The target is a protein containing a polymerase nucleotidyl transferase domain. The site of interest centres on a loop where nonpolar side chains sit between charged ones, with a second loop and several helices close by.

Target sequence: MEFKKLLEELKKLNLPVEQYAIFGSGPMAIRSIRESSDLDIVVLDELWQKFVSKYSTKEGNESIIQVGNIEICKDILPWLDDTEEMIKRSDIIEGLPFLTLEDTINFKTKLGREKDKKDIELIKEYLEKN

The starting design is an 89-residue minibinder that meets this site with a four-stranded sheet.

Starting sequence: MTIEEVLREVAEELPDPPKARELIRRLRRFLREHPERPVFPAVAWLPGGDSYSLKYKRRKDGLVELSAFYFDAEEEELKTIVSRRFRAQ

The two are predicted to dock like this:
Amino acid sequence: MEFKKLLEELKKLNLPVEQYAIFGSGPMAIRSIRESSDLDIVVLDELWQKFVSKYSTKEGNESIIQVGNIEICKDILPWLDDTEEMIKRSDIIEGLPFLTLEDTINFKTKLGREKDKKDIELIKEYLEKN
Amino acid sequence: MTIEEVLREVAEELPDPPKARELIRRLRRFLREHPERPVFPAVAWLPGGDSYSLKYKRRKDGLVELSAFYFDAEEEELKTIVSRRFRAQ
């Protein structure tokens, strides 16, 4: 699915912008660094409790709820530190909160897959030009 | 329930006892040295790229949360081994 259509789905949830942020590859996609077919958000505990009251967590993973094409992640993941601060400093783009590119580099560094290392290089190249 | 009782339960669920003991020791040190910080992240890497991690988070109103995860590198999938939310005694 196109990233812009994923953002339209997220907007329909009408979530409070101070309680979540788009992370993963979304911060790159909104800045046209590369495309993304996934939409992941990390939510603060208050918002998480509302989601878990309505939806089931993923089998085998109590920290993830899938709502349509959106993956909702609890704010206690191994690769994200200080999620309250990350969300507070997030970039509001097209009315939605995205992790900063610096926080995105930190996340991908900890996750450490080969594709994450490639993403970090693309982000660094983008930051040097802008 | 005390933090030590929860740590014993979590340690029994972790897949690599030597690495589990290392992660638990790191958490105990963190709690002694940084009692004011809200989050402790610890990751142990396994052969083949798999990992497991232990994360402690201070919540509001005296609640704490301790979670352990396993990351399957081949499936690229995160699994929750155990998660406990409790009042720190």
């Amino acid at each position: 699915m196109e990233f812009k259509k994923l953002l339209e789905e997220l907007k329909k949830l009408n979530l409070p912008v101070e309680q979540y942020a788009i992370f993963g590859s979304g911060p790159m996609a909104i800045r046209s660094i590369r495309e993304s077919s996934d939409l992941d958000i990390v939510v603060l505990d208050e918002l998480w409790q509302k989601f878990v009251s309505k939806y089931s967590t993923k089998e085998g993973n109590e920290s993830i709820i899938q709502v349509g094409n959106i993956e909702i992640c609890k704010d206690i993941l191994p690769w994200l530190d200080d999620t309250e601060e990350m969300i507070k400093r997030s970039d509001i783009i097209e009315g939605l909160p995205f992790l900063t590119l610096e926080d995105t580099i930190n996340f991908k560094t900890k996750l450490g897959r080969e594709k994450d290392k490639k993403d970090i290089e693309l982000i660094k190249e983008y930051l040097e030009k802008n | 329930m005390t933090i030590e009782e929860v740590l014993r339960e979590v340690a029994e669920e972790l897949p690599d006892p030597p690495k589990a003991r290392e992660l638990i020791r790191r958490l105990r040190r963190f709690l002694r040295e940084h009692p004011e910080r809200p989050v402790f992240p610890a990751v142990a890497w396994l052969p083949g790229g798999d990992s497991y991690s232990l994360k402690y988070k201070r919540r509001k109103d005296g609640l704490v949360e301790l979670s352990a995860f396993y990351f399957d590198a081949e499936e690229e999938e995160l699994k929750t081994i155990v998660s406990r939310r409790f009042r720190a005694q």

All structures here are computed, and every effect on binding is inferred from those models rather than measured. Each variant makes its swaps in the current lead, the best binder so far.

## Variant 1

Lys55Trp + Leu78Gln is expected to weaken the complex greatly. In the starting design, binder Lys55 on strand 2 hydrogen-bonds to the backbone of target Leu77 and Leu80 and pairs with target Asp81. Binder Leu78 on strand 4 rests against target Pro78 and Trp79. The variant cannot be placed reliably, and losing either the amine or the nonpolar contact could be responsible.

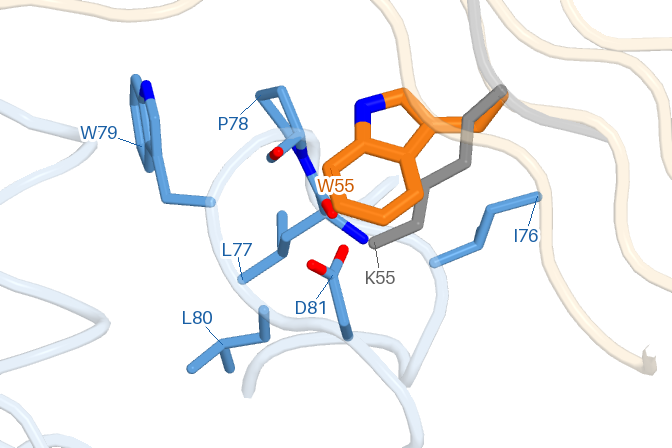
Lys55Trp laid onto the earlier pose, with the old side chain gray, the new one orange and target Ile76 through Asp81 blue. In every panel, a dashed line is a polar contact in that particular model; some don't hold up in repeat predictions, and the text doesn't count them.

## Variant 2

The model's verdict on Ser53Thr + Glu65Gln is severely impaired binding. Binder Ser53 on strand 2 sits against target Pro78, while Glu65 on strand 3 forms a salt bridge with target Lys74. Threonine may crowd the proline and glutamine removes the charge, but no dependable pose emerges to check either idea.

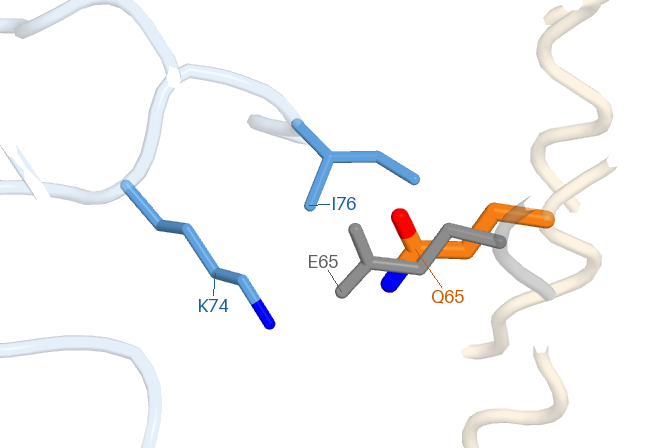
Glu65Gln with target Lys74 and Ile76.

## Variant 3

With Val43Ile + Lys57Val, predicted target engagement improves over the starting design. On strand 1, the longer Ile43 turns a glancing contact with target Pro78 into proper packing. On strand 2, position 57 trades polar bonds to target Asp75 and Thr83 for contact with target Ile76. Better nonpolar cover of the loop may explain the gain, and both swaps carry forward.

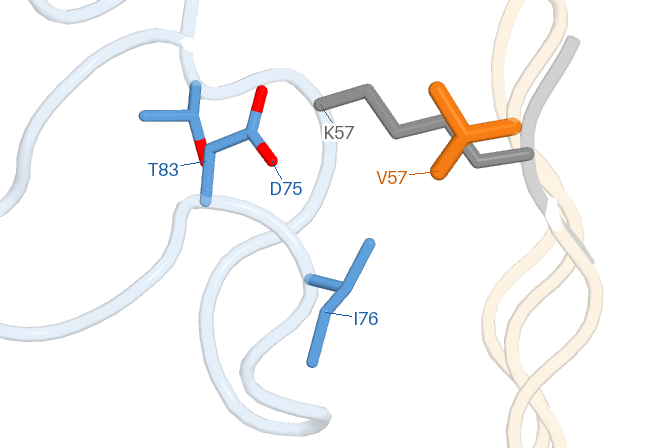
Lys57Val with target Asp75, Ile76 and Thr83.

## Variant 4

What Lys55Met + Arg59His does, basically, is cut predicted binding sharply. Methionine cannot donate lysine's hydrogen bonds to the target backbone. Further along strand 2, a short, mostly neutral histidine is unlikely to keep Arg59's salt bridge with target Asp75. Both explanations are inferences, since the variant's placement is uncertain.

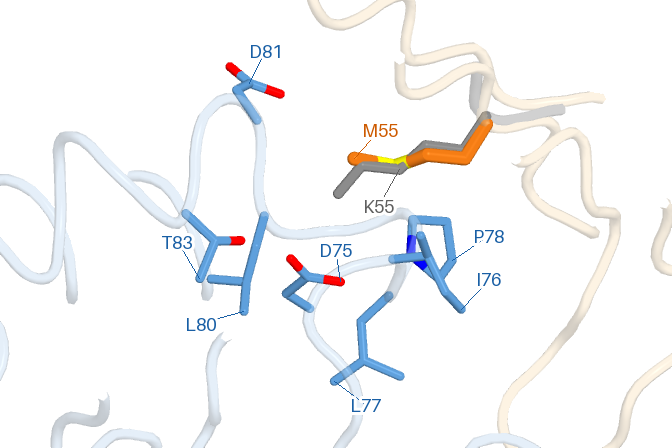
Lys55Met laid onto the earlier pose, with target residues including Asp75, Leu77 and Leu80.

## Variant 5

Pro41Ser + Glu75Thr is expected to leave the complex about as stable as before. On strand 1, position 41 exchanges packing against target Asp81 for a hydrogen bond to the backbone of target Pro78, while binder Lys55 loses its bond to target Asp75. These changes may cancel out. Binder position 75, in a loop, makes no lasting contact either way. Neither swap is kept.

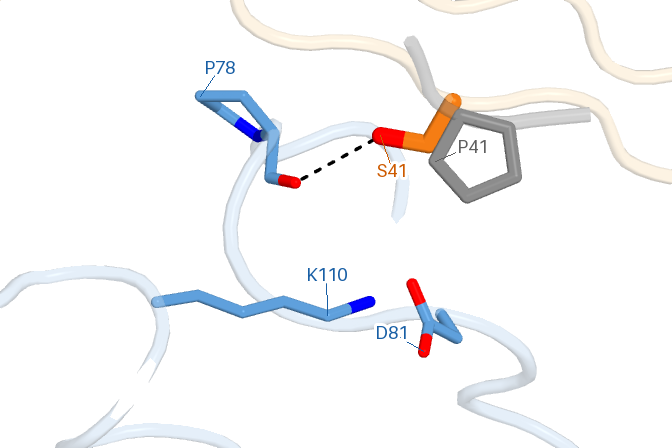
Pro41Ser with target Pro78, Asp81 and Lys110.

## Variant 6

For Leu78Met + Arg85Lys, the model returns much poorer binding. Both strand 4 swaps look conservative, yet the variant finds no convincing pose. Flexible methionine may fit target Pro78 and Trp79 less neatly than leucine, and lysine may not reproduce arginine's salt bridge with target Asp45.

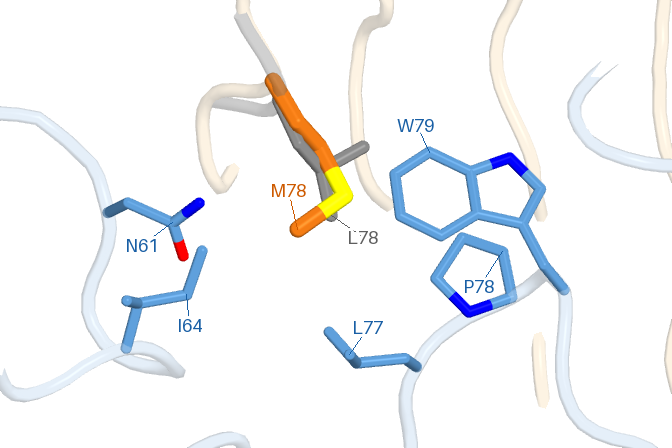
Leu78Met with target residues including Asn61, Pro78 and Trp79.

## Variant 7

The predicted effect of Pro41Ser + Leu63Glu is better engagement than the current lead. Binder Ser41 again bonds to the backbone of target Pro78, and binder Lys55 now shifts a backbone bond from target Asp75 to Asp81. Glu63, on the binder's strand 3, has no persistent target contact, so why this pairing outperforms Variant 5 is unclear. Both swaps join the current lead.

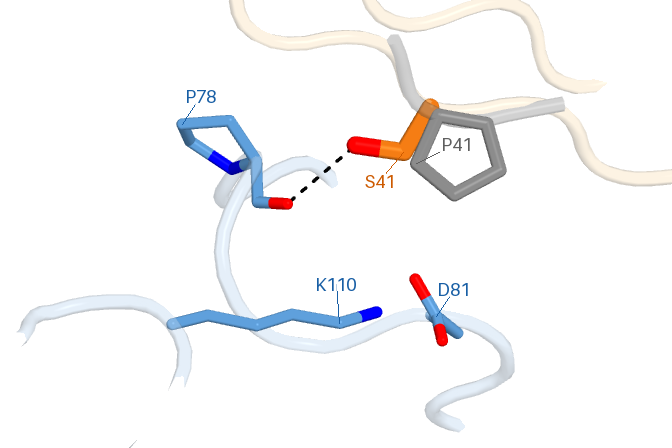
Pro41Ser beside target Pro78, Asp81 and Lys110.

## Variant 8

In essence, Ser53Asn + Phe71Met greatly reduces modelled binding. Binder Asn53 still touches target Pro78. On strand 3, Phe71 spans target Trp79 and Leu111, whereas methionine reaches only the tryptophan. The broad ring probably suits this patch better, though the larger side chain at 53 may also cost something.

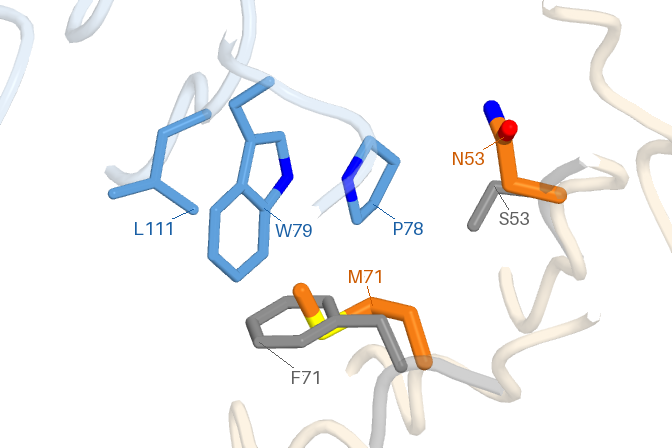
Phe71Met and Ser53Asn with target Pro78, Trp79 and Leu111.

## Variant 9

Trp45Glu + Thr80Asn is expected to give a far weaker complex. On strand 1, Trp45 brushes target Lys110 and Leu111, a contact glutamate does not maintain. On strand 4, Asn80 keeps the backbone pairing with target Gly60 but loses threonine's hydrogen bonds to target Asn61 and Glu62. Threonine's hydroxyl may be better placed for this second loop.

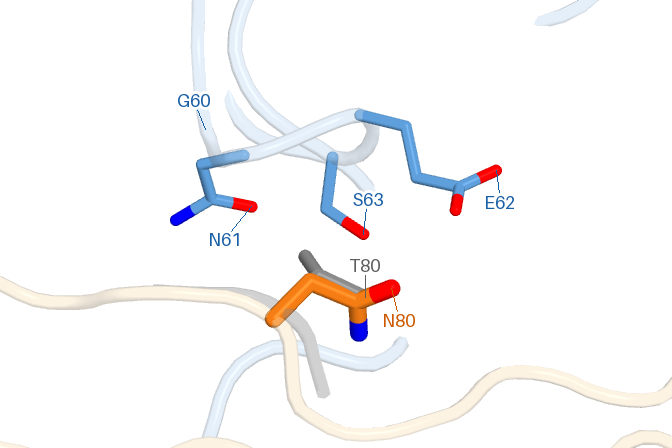
Thr80Asn with target Gly60 through Ser63.

## Variant 10

Modelling Lys55Phe + Glu76Asp gives heavily impaired binding. Phenylalanine has no side-chain donor for the target's backbone carbonyls. On strand 4, Glu76 forms salt bridges with target Arg113 and Lys115, which the shorter aspartate may struggle to reach. The pose is too uncertain to describe new contacts.

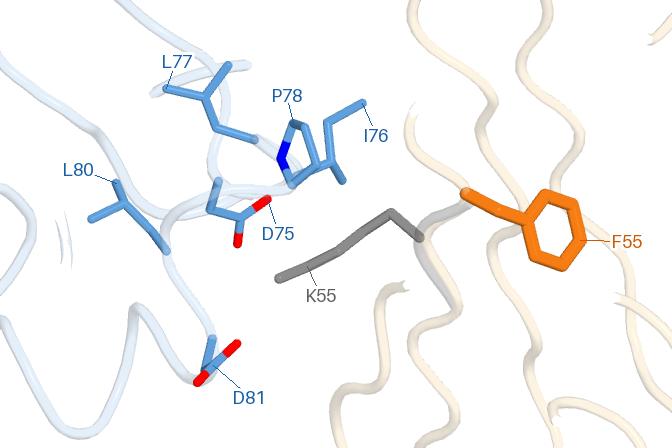
Lys55Phe laid onto the earlier pose, with target residues including Leu77, Leu80 and Asp81.

## Variant 11

With Lys55Phe + Arg85His, computed engagement falls far below the current lead. The amine at binder position 55 is gone again, this time along with the arginine that pairs with target Asp45. No trustworthy pose results, and either loss could account for that.

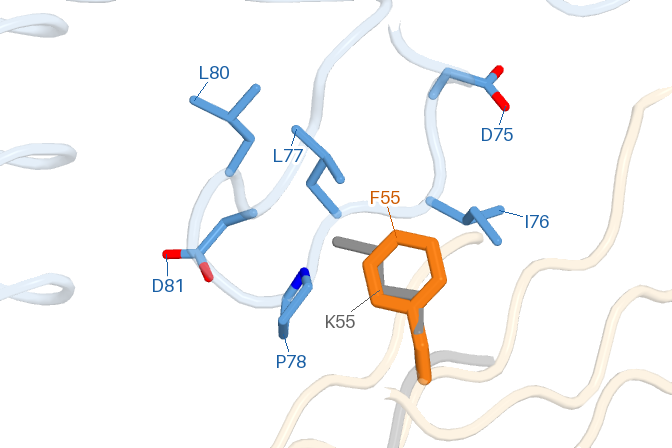
Lys55Phe superposed on the earlier pose, among target residues including Ile76, Leu77 and Leu80.

## Variant 12

What Ser83Asn + Arg85Val does is lower predicted binding steeply. Position 83, on strand 4, only grazes target Glu62 before and after, but Val85 loses the salt bridge to target Asp45. Binder Thr80 also drops its bond to target Glu62. Extra packing around target Ile76 apparently cannot make up for the polar losses.

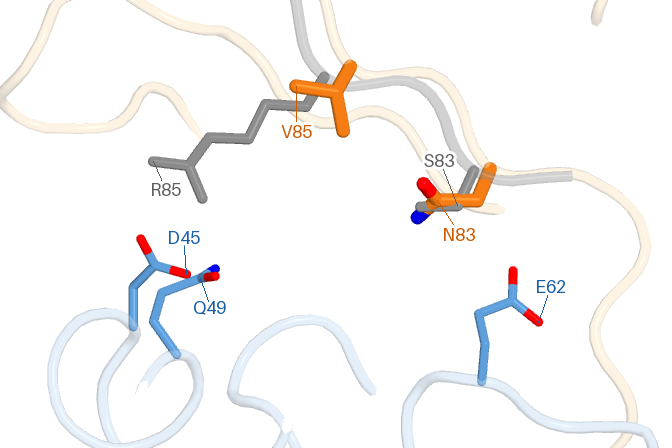
Arg85Val and Ser83Asn with target Asp45, Gln49 and Glu62.

## Variant 13

Lys55Arg + Ser67Ala is expected to weaken the complex. Arginine keeps the backbone bonds to target Leu80 and Asp81, moves another from target Leu77 to Ile76, and adds a salt bridge with target Asp75. On strand 3, Ala67 settles against target Ile76. These contacts do not explain the decline, although retaining a charged donor may be why it is milder than in the other Lys55 variants.

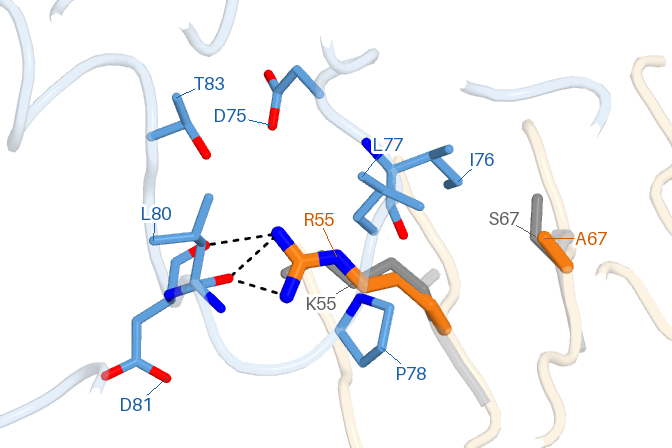
Lys55Arg and Ser67Ala with target residues including Asp75, Ile76, Leu80 and Asp81.

## Variant 14

The model's verdict on Leu27Phe + Ser67Val is improved binding. Binder position 27, in helix 2, has no regular contact with the target before or after, and Val67 gives up serine's faint touch on target Ile76. The contacts offer no explanation, though valine's preference for strands or altered helix packing might support the fold. Both swaps are carried forward.

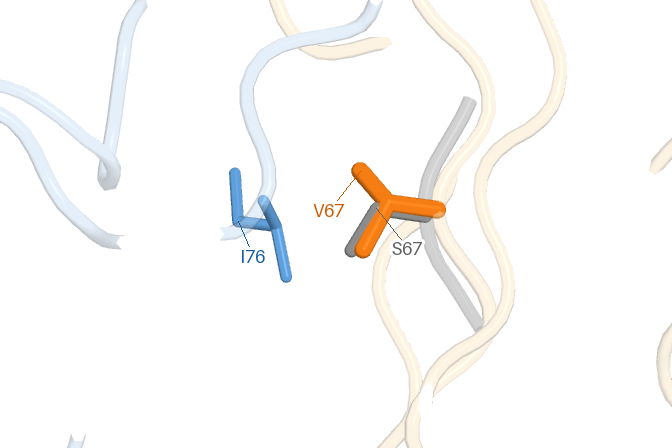
Ser67Val with target Ile76.

## Variant 15

The predicted effect of Phe40Arg + Ser53Glu is far poorer engagement than the current lead. Position 40, on strand 1, makes no stable contact in either form. Glu53 loses serine's contact with target Pro78 and the binder shifts, with its Ser41 and Ile43 also letting go of that proline. A long, charged side chain probably fits poorly against the nonpolar ring.

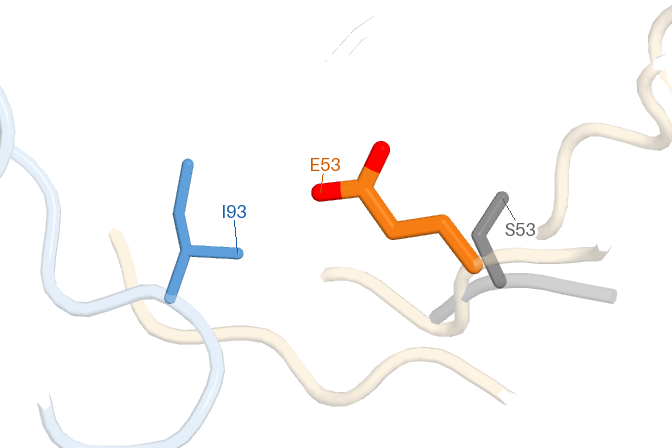
Ser53Glu with target Ile93, the old binder laid onto the new pose.

## Variant 16

Put simply, Phe27Leu + Ser41Pro sharply reduces predicted binding. Both swaps restore starting residues, and binder position 27 still has no lasting target contact. Pro41 returns to target Asp81 but cannot donate a hydrogen bond to target Pro78, and binder Lys55 loses its backbone bond to target Asp81. Those bonds may matter, though an indirect effect from position 27 remains possible.

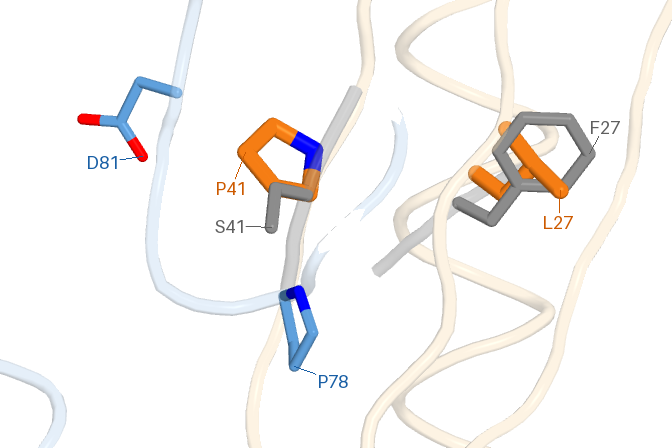
Ser41Pro and Phe27Leu with target Pro78 and Asp81.

## Variant 17

Ser41Tyr + Ser83His is expected to weaken the complex substantially. Binder Tyr41 spreads over target Pro78, Trp79, Asp81 and Lys110, bonding to the tryptophan's backbone, while binder His83 bonds to target Glu62 and touches target Lys74. However, binder Ile43 and Ser53 both lose target Pro78. The bulky tyrosine may gain its contacts at the expense of its neighbours' fit.

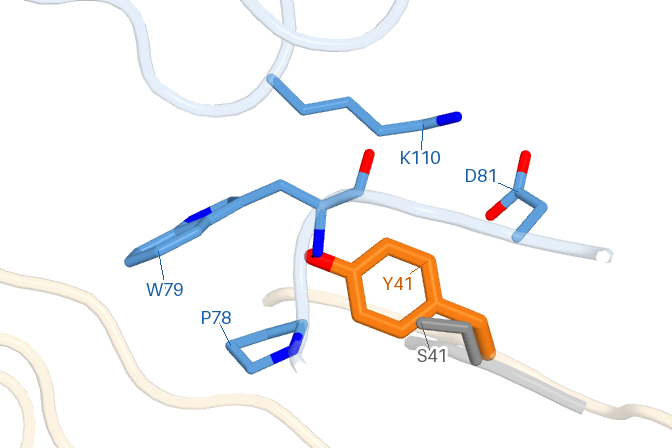
Ser41Tyr with target Pro78, Trp79, Asp81 and Lys110.

## Variant 18

For Leu78Phe + Arg85Asp, the model returns greatly impaired binding. Binder Phe78 gains packing against target Asn61, Ile64 and Leu77 but leaves target Pro78. Binder Asp85 loses the salt bridge to target Asp45 and now carries the same charge as that former partner. Either change could drive the drop.

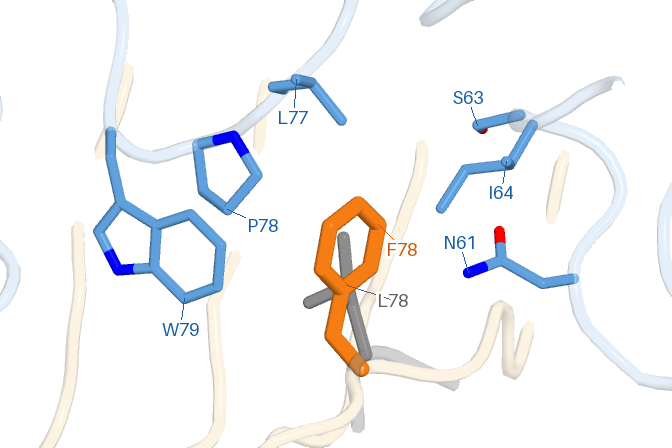
Leu78Phe with target residues including Asn61, Ile64, Pro78 and Trp79.

## What the target wants

The best design overall is Variant 14, predicted to bind far better than the start. It carries Leu27Phe + Pro41Ser + Val43Ile + Lys57Val + Leu63Glu + Ser67Val.

Final sequence: MTIEEVLREVAEELPDPPKARELIRRFRRFLREHPERPVFSAIAWLPGGDSYSLKYVRRKDGEVELVAFYFDAEEEELKTIVSRRFRAQ

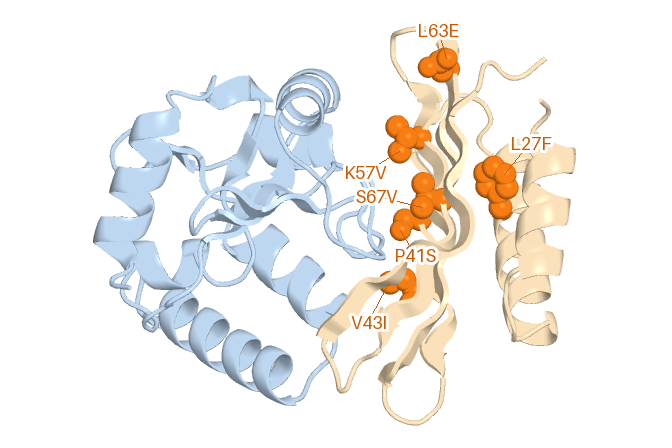
The whole final complex, with the target pale blue, the binder pale orange and side chains that differ from the start as orange spheres.

Because the swaps come in pairs, preferences at single positions are inferences. The predictions favor close nonpolar cover of target Ile76, Pro78 and Trp79, supplied by binder Ile43, Phe69, Phe71 and Leu78, with a small Ser53 against the proline. They also favor hydrogen bonds to that loop's backbone from binder Lys55 and Ser41, with binder Thr80 holding the second loop and Trp45 resting on target Lys110.

Around this centre, the favored design matches charges: binder Arg85 with target Asp45, Arg59 with target Asp75, Lys60 with target Glu84, Glu65 with target Lys74, and Glu76 with target Arg113 and Lys115.

In the binder, the predictions argue against replacing Lys55 or Arg85, even with the same charge, and against enlarging Ser53, substituting Leu78 or putting a bulky ring at position 41. They also disfavor new contacts that come at the cost of the fit around target Pro78.